Designing a nanobody against an ArsR family regulator

The target is an ArsR family transcriptional regulator from Methanosarcina, or possibly one domain of it. The site of interest spans helical surfaces, a strand and neighbouring loops.

The target sequence is: MKKYIFTAFAVGMMRSNLITILLSSEKRTNLLILLKEKPRTIEEINNELDTNSVAILPQLKKLKENGLVIQEKKIYKLSLLGKIIVRKMDSLVKAFRRLENDCK

The starting binder, a nanobody (VHH), is: QVQLQESGGGSVQAGGSLRLSCVASGSIFEINTTDWYRQAPGKQRELVAGISSNGRTRYGDFVKGRFTISRDNAKNTVYLQMDSLKPEDTAVYYCAAAASTPDGYYDVYWGHGTQVTVSS

In silico complex, binder last:
Amino acid sequence: MKKYIFTAFAVGMMRSNLITILLSSEKRTNLLILLKEKPRTIEEINNELDTNSVAILPQLKKLKENGLVIQEKKIYKLSLLGKIIVRKMDSLVKAFRRLENDCK
Amino acid sequence: QVQLQESGGGSVQAGGSLRLSCVASGSIFEINTTDWYRQAPGKQRELVAGISSNGRTRYGDFVKGRFTISRDNAKNTVYLQMDSLKPEDTAVYYCAAAASTPDGYYDVYWGHGTQVTVSS
Repeated sequence: MKKYIFTAFAVGMMRSNLITILLSSEKRTNLLILLKEKPRTIEEINNELDTNSVAILPQLKKLKENGLVIQEKKIYKLSLLGKIIVRKMDSLVKAFRRLENDCK
Repeated sequence: QVQLQESGGGSVQAGGSLRLSCVASGSIFEINTTDWYRQAPGKQRELVAGISSNGRTRYGDFVKGRFTISRDNAKNTVYLQMDSLKPEDTAVYYCAAAASTPDGYYDVYWGHGTQVTVSS
């Protein structure tokens, strides 16, 4: 009982914050998908997403603060949680794109 | 800690030119990118131009070849040459930089802004 209560509480807290992070920014979603392929430097991220460091660093900080991304020196990569989330999110992103096209 | 200081703003007639400068100083370890943003009253801040340490440049769609960003690494200075200015370019222009901290990760620094006013 105590274990299940703590697990449900932790998931509830992370669920609310992570849902907001994922649904509120296509830029953050694309960043997570990009890091699924391999760890990357900020220069690689900027090139792949056609963006710049001033725009993307706040997004990386939000992902780090929420435990989805870790930084080792100048390399960004998915955390274990980030890898799990991206695997589930790929299906969700495809579903959203399908729904968007159907509603047009 | 990095400090950014803009200069070169002012008033100009439509069709005129201005050159903005952004000088970086302080505890500079490595500047990754330097950007110019602008914000007109009642509007959101928007990217004007950016230049990375490897020389890659980016421009906002509204620039359409009228502005050119460049860098002088010896002076830690980034320039924005603005030509064919329009009244719509009237805004406060901000310099921003992504630079390394002593801990080896990046942080973002902002200048105080310089006013650009383009009269009809």

Nothing here is measured: all structures and outcomes are computed predictions. Numbering runs sequentially along each chain, without an antibody scheme, and residues belong to the binder unless marked as the target's.

At the start, Asp35, Tyr37, Ala96, Val108 and Trp110 surround target Val54. In CDR1, Asn32 hydrogen bonds to target Glu43 and Ser53, and Glu30 pairs with target Lys74. In CDR2, Arg56 and Arg58 pair with target Asp50. Each design is built on the best so far, called the reference, and compared with it.

Where does Ser100Pro stand relative to the reference? Far behind, in predicted binding. Ser100 in CDR3 only grazes target Lys74, yet with proline the binder cannot be placed reliably. Proline restricts the backbone and removes its amide hydrogen, so it may disturb the shape of the loop.

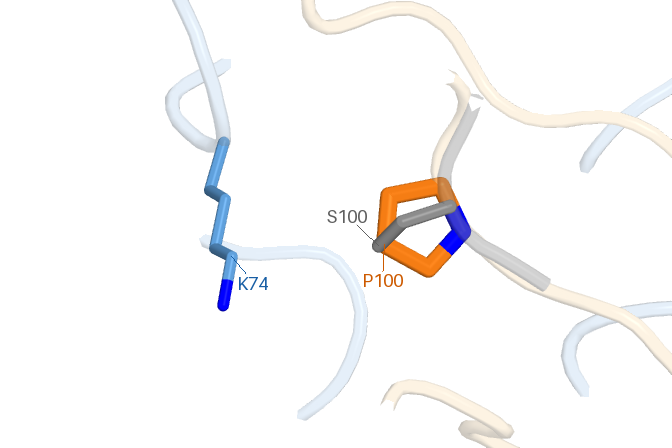
Ser100Pro is shown near target Lys74, with the old side chain gray, the new one orange and the target's residues blue. Dashes in these pictures mark polar contacts in a single prediction; some don't hold up in repeat predictions, and the text doesn't count them.

How would binding shift if the binder took on Asp35Tyr/Arg58Glu/Ala96Pro/Tyr105Trp? It is predicted to weaken greatly. In the reference, Asp35 hydrogen bonds to target Asn52, Ala96 touches target Val54 and Tyr105 lies against target Gln71. No dependable complex emerges afterwards. Glu58 might repel target Asp50, the former partner of Arg58, but no single substitution can be blamed.

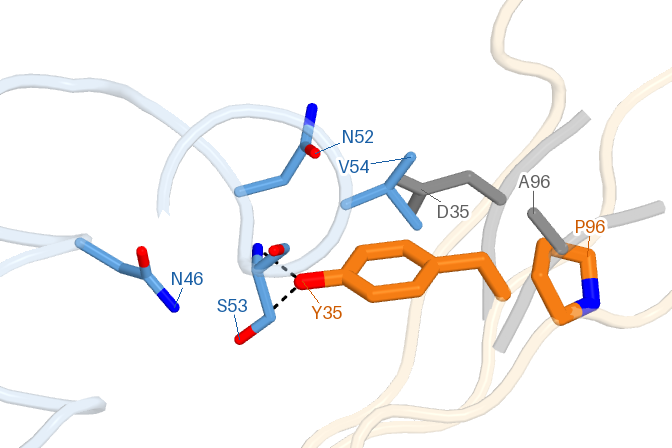
Asp35Tyr and Ala96Pro are shown with target Asn46, Asn52, Ser53 and Val54.

Is the Val108Ala design a poorer binder than the reference? Yes, it is modelled as a much poorer one. Val108 in CDR3 rests against target Val54 and Leu57, and with alanine the binder's position becomes uncertain. Removing two methyl groups probably leaves this hydrophobic patch poorly covered.

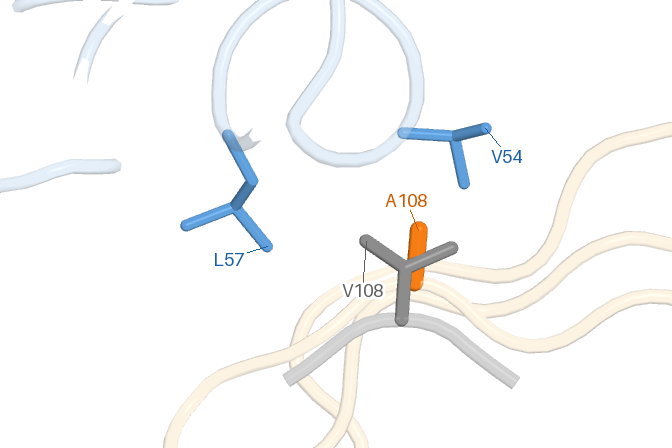
Val108Ala is shown with target Val54 and Leu57.

Is it true, as a colleague might think, that Thr33Ser weakens binding? No, binding is predicted to be stronger, and this design becomes the reference. Thr33 in CDR1 presses against target Ser53, whereas serine only brushes target Ser53 and Val54. Serine keeps the hydroxyl and sheds a methyl group, which may ease crowding.

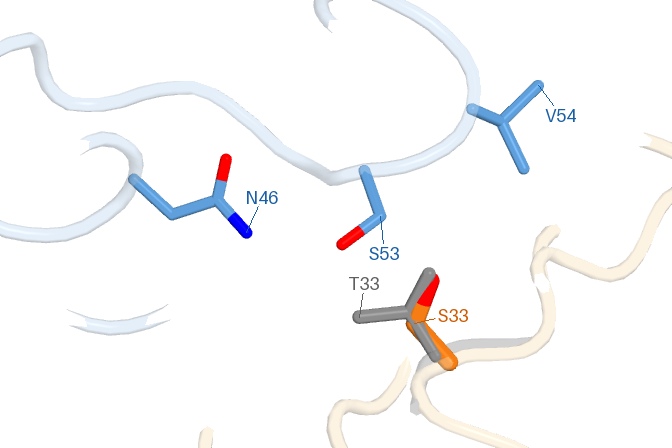
Thr33Ser is shown with target Asn46, Ser53 and Val54.

Is Gly104Tyr deleterious to binding? No, it is predicted to be about neutral, so the reference stays. Gly104 in CDR3 scarcely meets target Gln71 and Lys73. Tyrosine makes a backbone hydrogen bond to target Gln71 and lies against target Lys73 and Lys74, while Arg58 regains a salt bridge to target Asp50 that this reference lacks. The added contacts bring no clear benefit.

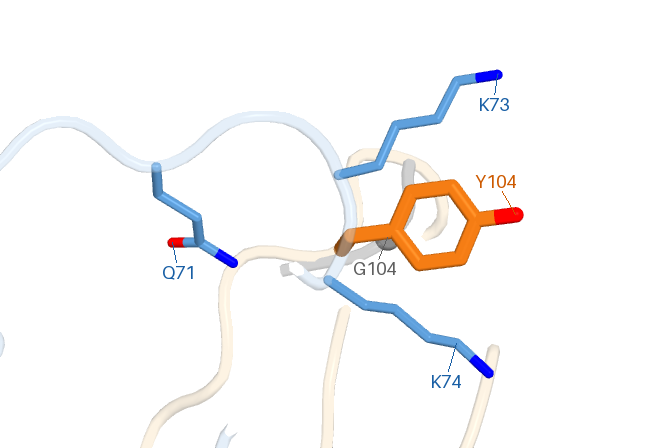
Gly104Tyr is shown with target Gln71, Lys73 and Lys74.

Where does Val108Ala stand now that the reference carries Ser33? Its computed binding falls behind. This time the complex can be examined: alanine still touches target Val54 but no longer reaches target Leu57. That suggests the branched valine is useful because it spans both.

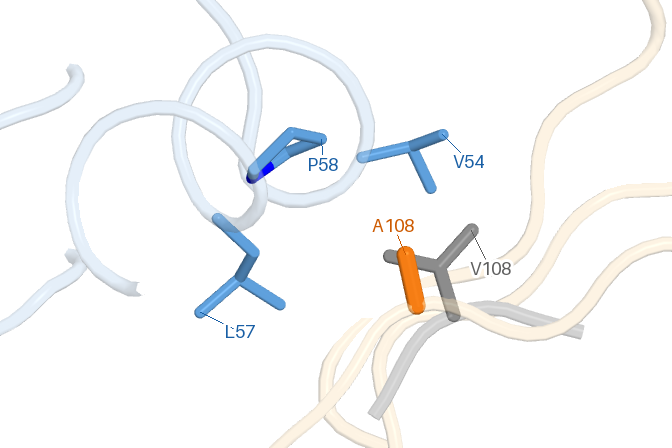
Val108Ala is shown with target Val54, Leu57 and Pro58.

How would binding shift with Asp35Leu/Ala96Leu/Tyr106Met/Val108Met? It is expected to weaken sharply. Asp35, Ala96 and Val108 all meet target Val54 in the reference, and Tyr106 covers target Leu57 and Lys74. The new design has no trustworthy placement. Although hydrophobic residues generally suit a valine, several larger ones may overfill the space around it.

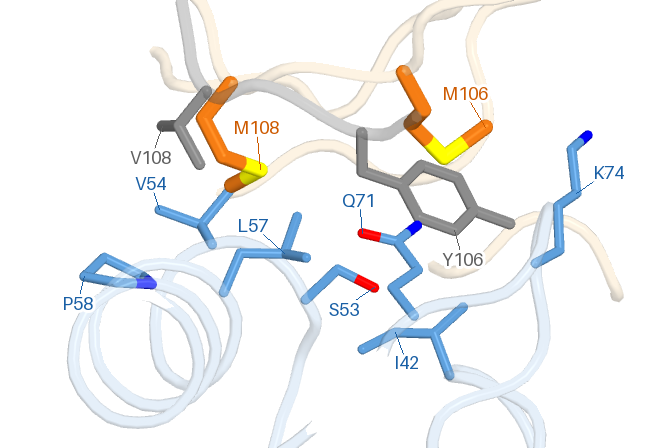
Tyr106Met and Val108Met are laid onto the earlier design's pose, near target Ile42, Val54, Leu57 and Lys74.

Does Asp35Leu alone make a poorer binder? Yes, a poorer one by prediction. Leucine touches target Asn52 and Val54 but cannot keep the aspartate's hydrogen bond to the former. Arg58 also trades its contact with target Thr51 for a salt bridge to target Asp50. Position 35 seems to benefit from polar bonding as well as packing.

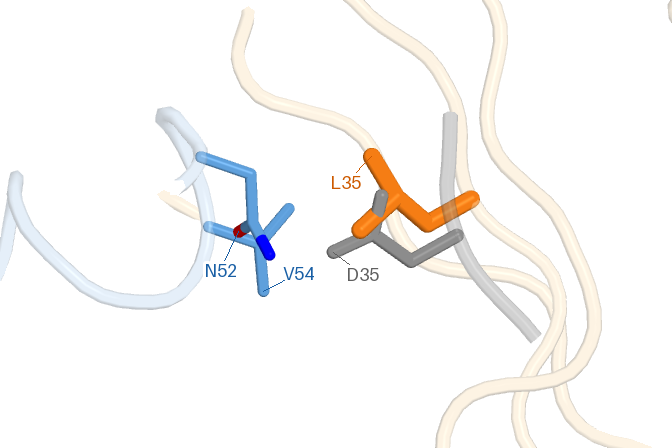
Asp35Leu is shown with target Asn52 and Val54.

Would a colleague be justified in expecting weaker binding from Ser33Asn? Yes, the prediction agrees. Where serine makes only glancing contact, asparagine lies against target Asn52, Ser53 and Val54 and hydrogen bonds to the backbone of the last two. Asn32 gains packing against target Ser53, and Arg58 leaves target Thr51. The extra bonds do not explain a decline, but fitting in a larger side chain may carry a cost.

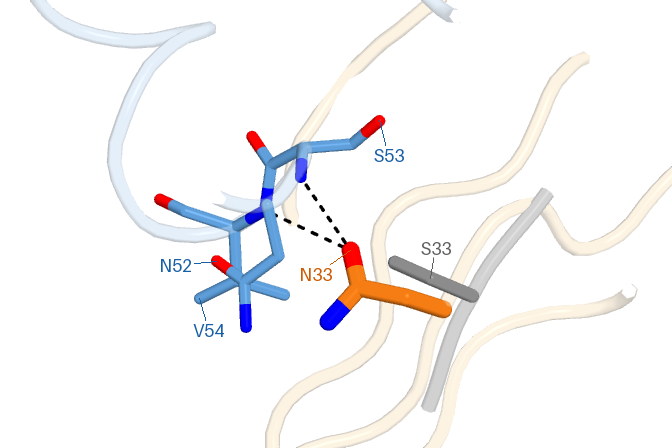
Ser33Asn is shown with target Asn52, Ser53 and Val54.

Is Asp35Ser/Ala98Gln/Tyr105Trp/Tyr106Arg deleterious? Yes, severely so in the computed result. The original residues touch target Asn52, Ser53, Val54, Leu57, Gln71 and Lys74, and the new contacts cannot be read with confidence. Gln98 could crowd target Ser53, and Arg106 could repel target Lys74, though this design isolates neither effect.

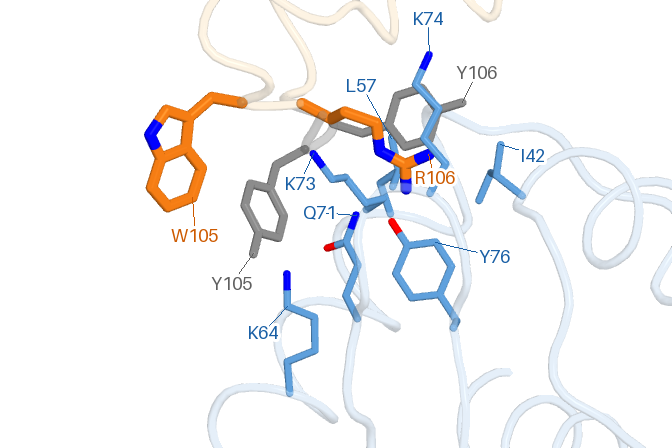
Tyr105Trp and Tyr106Arg are laid onto the earlier design's pose, near target Leu57, Gln71 and Lys74.

Where does Gly104Arg stand against the reference? Behind it, in predicted binding. Glycine's faint contacts with target Gln71 and Lys73 disappear, and arginine finds no lasting partner. Since bulky tyrosine is tolerated here, positive charge near the target's lysines is a likelier cause than size.

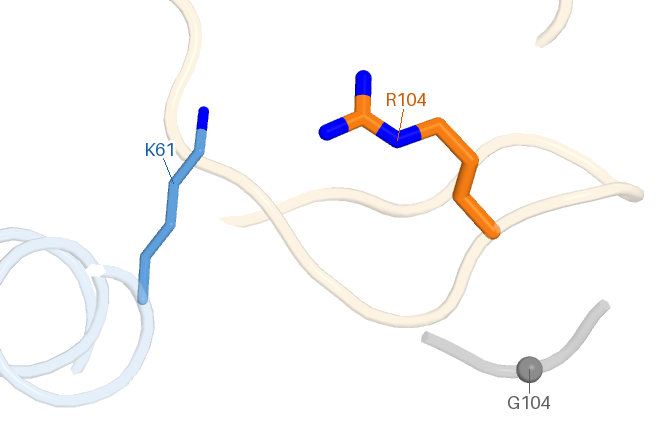
Gly104Arg is shown with target Lys61, with the old binder laid onto the new pose.

How would binding respond to Asp35Glu/Arg58Asn/Ala96Pro/Ala97Ser? It is predicted to weaken greatly. Beforehand, Asp35 and Ala96 touch target Val54, Ala97 skims it and Arg58 rests on target Thr51. Afterwards, the binder has no convincing position. A longer acid or a proline at the base of CDR3 might distort the fit, but their effects cannot be separated.

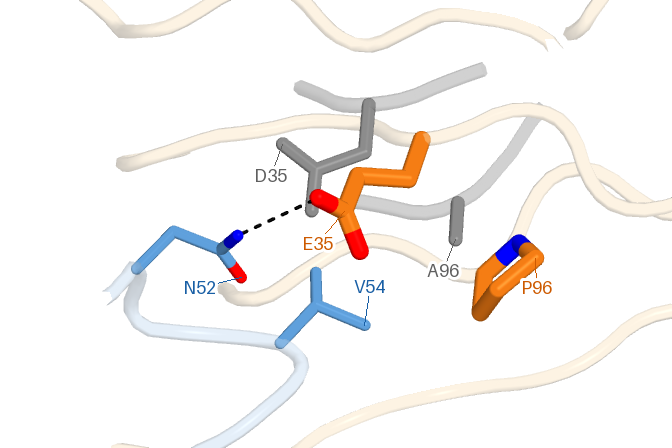
Asp35Glu and Ala96Pro are shown with target Asn52 and Val54.

Is Arg58Tyr/Gly104Tyr/Tyr105Glu/Asp107Asn a poorer binder than the reference? No, it is modelled as a better one, and all four substitutions carry forward. Position 58 moves its contact from target Thr51 to Asn52. Tyr104 again adds a backbone hydrogen bond to target Gln71 and packing against target Lys73 and Lys74. Position 105 exchanges packing against target Gln71 for a salt bridge with target Lys64, and position 107, which only grazed target Leu57, now hydrogen bonds to target Lys61.

Removing an arginine and giving the target's lysines polar partners plausibly suits this basic surface. Gly104Tyr is neutral alone, so the gain appears to need at least one of its companions.

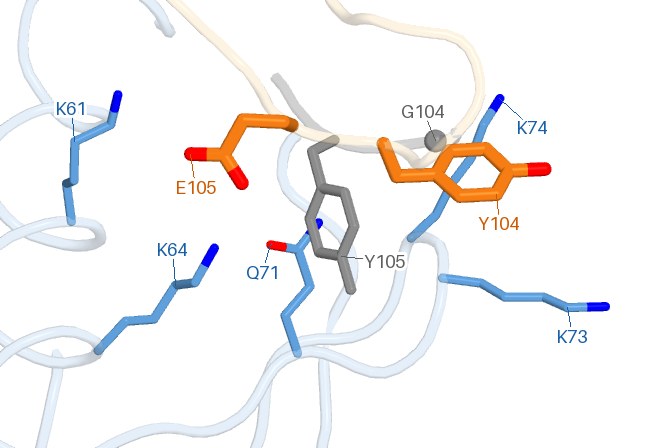
Gly104Tyr and Tyr105Glu are shown with target Lys61, Lys64, Gln71, Lys73 and Lys74.

Suppose a colleague thinks Ser33Met weakens binding: does that hold? Yes, predicted binding is far weaker. Methionine lies against target Asn52 and Ser53, replacing serine's light touch on target Ser53 and Val54. Threonine, asparagine and methionine each fare worse than serine despite their different chemistry, which points to limited room.

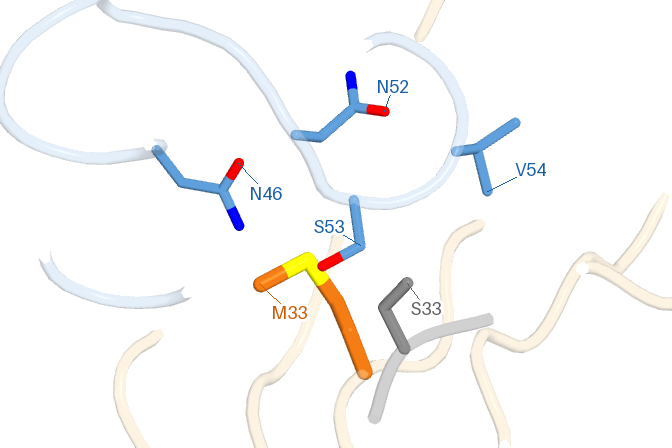
Ser33Met is shown with target Asn46, Asn52, Ser53 and Val54.

Is Ser33Arg/Asp35Phe/Tyr104Leu/Asn107Leu deleterious? Yes, the predicted loss is large. No reliable arrangement is found, so only the old contacts offer clues. Bulky residues replace Ser33 and Asp35 beside target Val54, the ring against target Lys73 and Lys74 is removed, and the Leu107 side chain cannot hydrogen bond to target Lys61. Any of these could contribute.

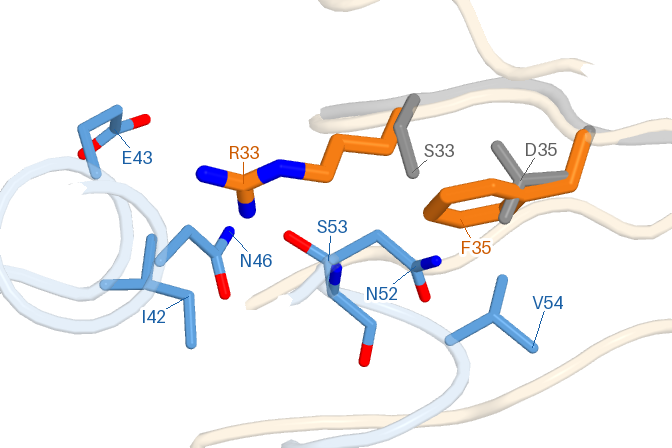
Ser33Arg and Asp35Phe are laid onto the earlier design's pose, near target Asn52, Ser53 and Val54.

Where does Pro102Asp stand relative to the reference? Ahead in predicted binding, so it becomes the new reference. Neither proline nor aspartate at this CDR3 position keeps a contact with the target, although framework Tyr37 gains a hydrogen bond to target Asn52. Direct contacts at position 102 therefore do not explain the gain. A freer loop or longer-range attraction to the target's lysines is possible.

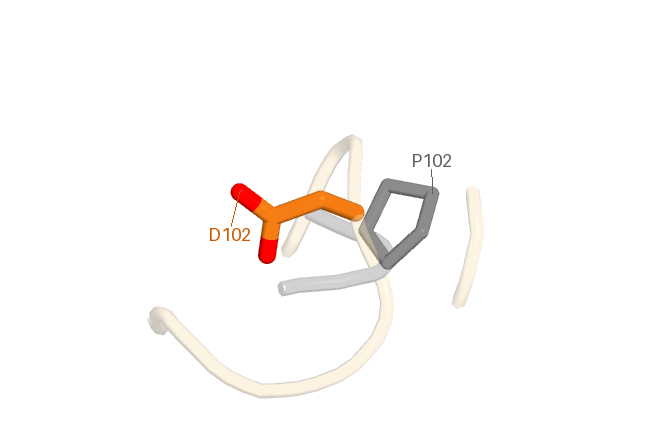
Pro102Asp is shown with no target residue close enough to be drawn.

How would binding shift with Asn32Gly/Ser33Phe/Asp35Tyr/Tyr104Phe? It is expected to weaken a great deal. In the reference, Asn32 hydrogen bonds to target Glu43 and Ser53, Asp35 bonds to target Asn52, and Tyr104 rests on target Lys73 and Lys74. The altered complex is too uncertain to read. Losing the Asn32 side chain while adding rings at positions 33 and 35 may spoil the fit of CDR1.

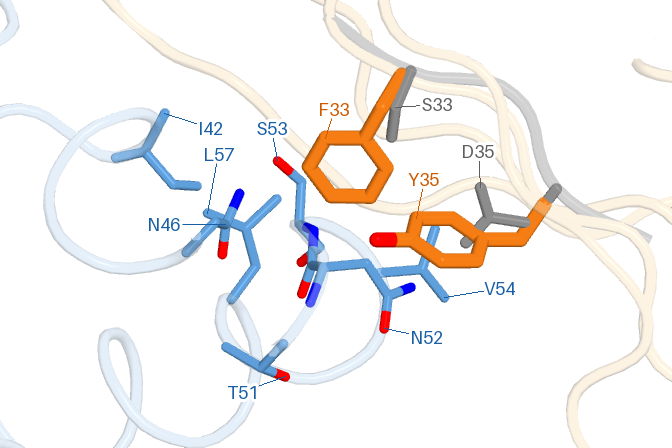
Asp35Tyr and Ser33Phe are laid onto the earlier design's pose, near target Asn46, Asn52, Ser53 and Val54.

The best design overall carries Thr33Ser/Arg58Tyr/Pro102Asp/Gly104Tyr/Tyr105Glu/Asp107Asn. It is predicted to bind far better than the start, with moderate confidence in its modelled interface.

Its sequence is: QVQLQESGGGSVQAGGSLRLSCVASGSIFEINSTDWYRQAPGKQRELVAGISSNGRTYYGDFVKGRFTISRDNAKNTVYLQMDSLKPEDTAVYYCAAAASTDDYEYNVYWGHGTQVTVSS

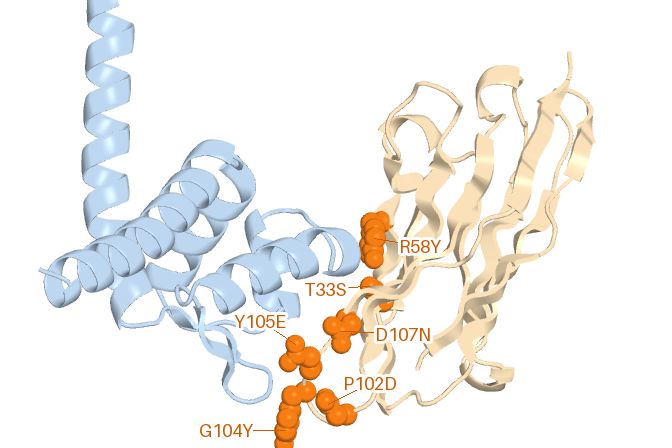
The whole final complex is shown with the target pale blue, the binder pale orange and the side chains that differ from the start as orange spheres.

What does this target want from a binder? The predictions favor a close fit around target Val54 and Leu57, supplied by small Ala96, branched Val108 and aromatic Tyr37, Tyr106 and Trp110. Of these, only Val108 is tested alone. Beside that patch they favor a small serine at 33 and a hydrogen-bonding aspartate at 35, with Asn32 retained against target Glu43 and Ser53, and Glu30 against target Lys74.

Toward the target's lysines, they favor a CDR3 with acidic and polar side chains: Asp102, apparently acting indirectly, and Glu105 and Asn107 as part of a set with Tyr104 and the CDR2 residue Tyr58. They disfavor larger residues at 33, leucine at 35, proline at 100, arginine at 104 and alanine at 108, as well as every tested combination that replaces Asp35.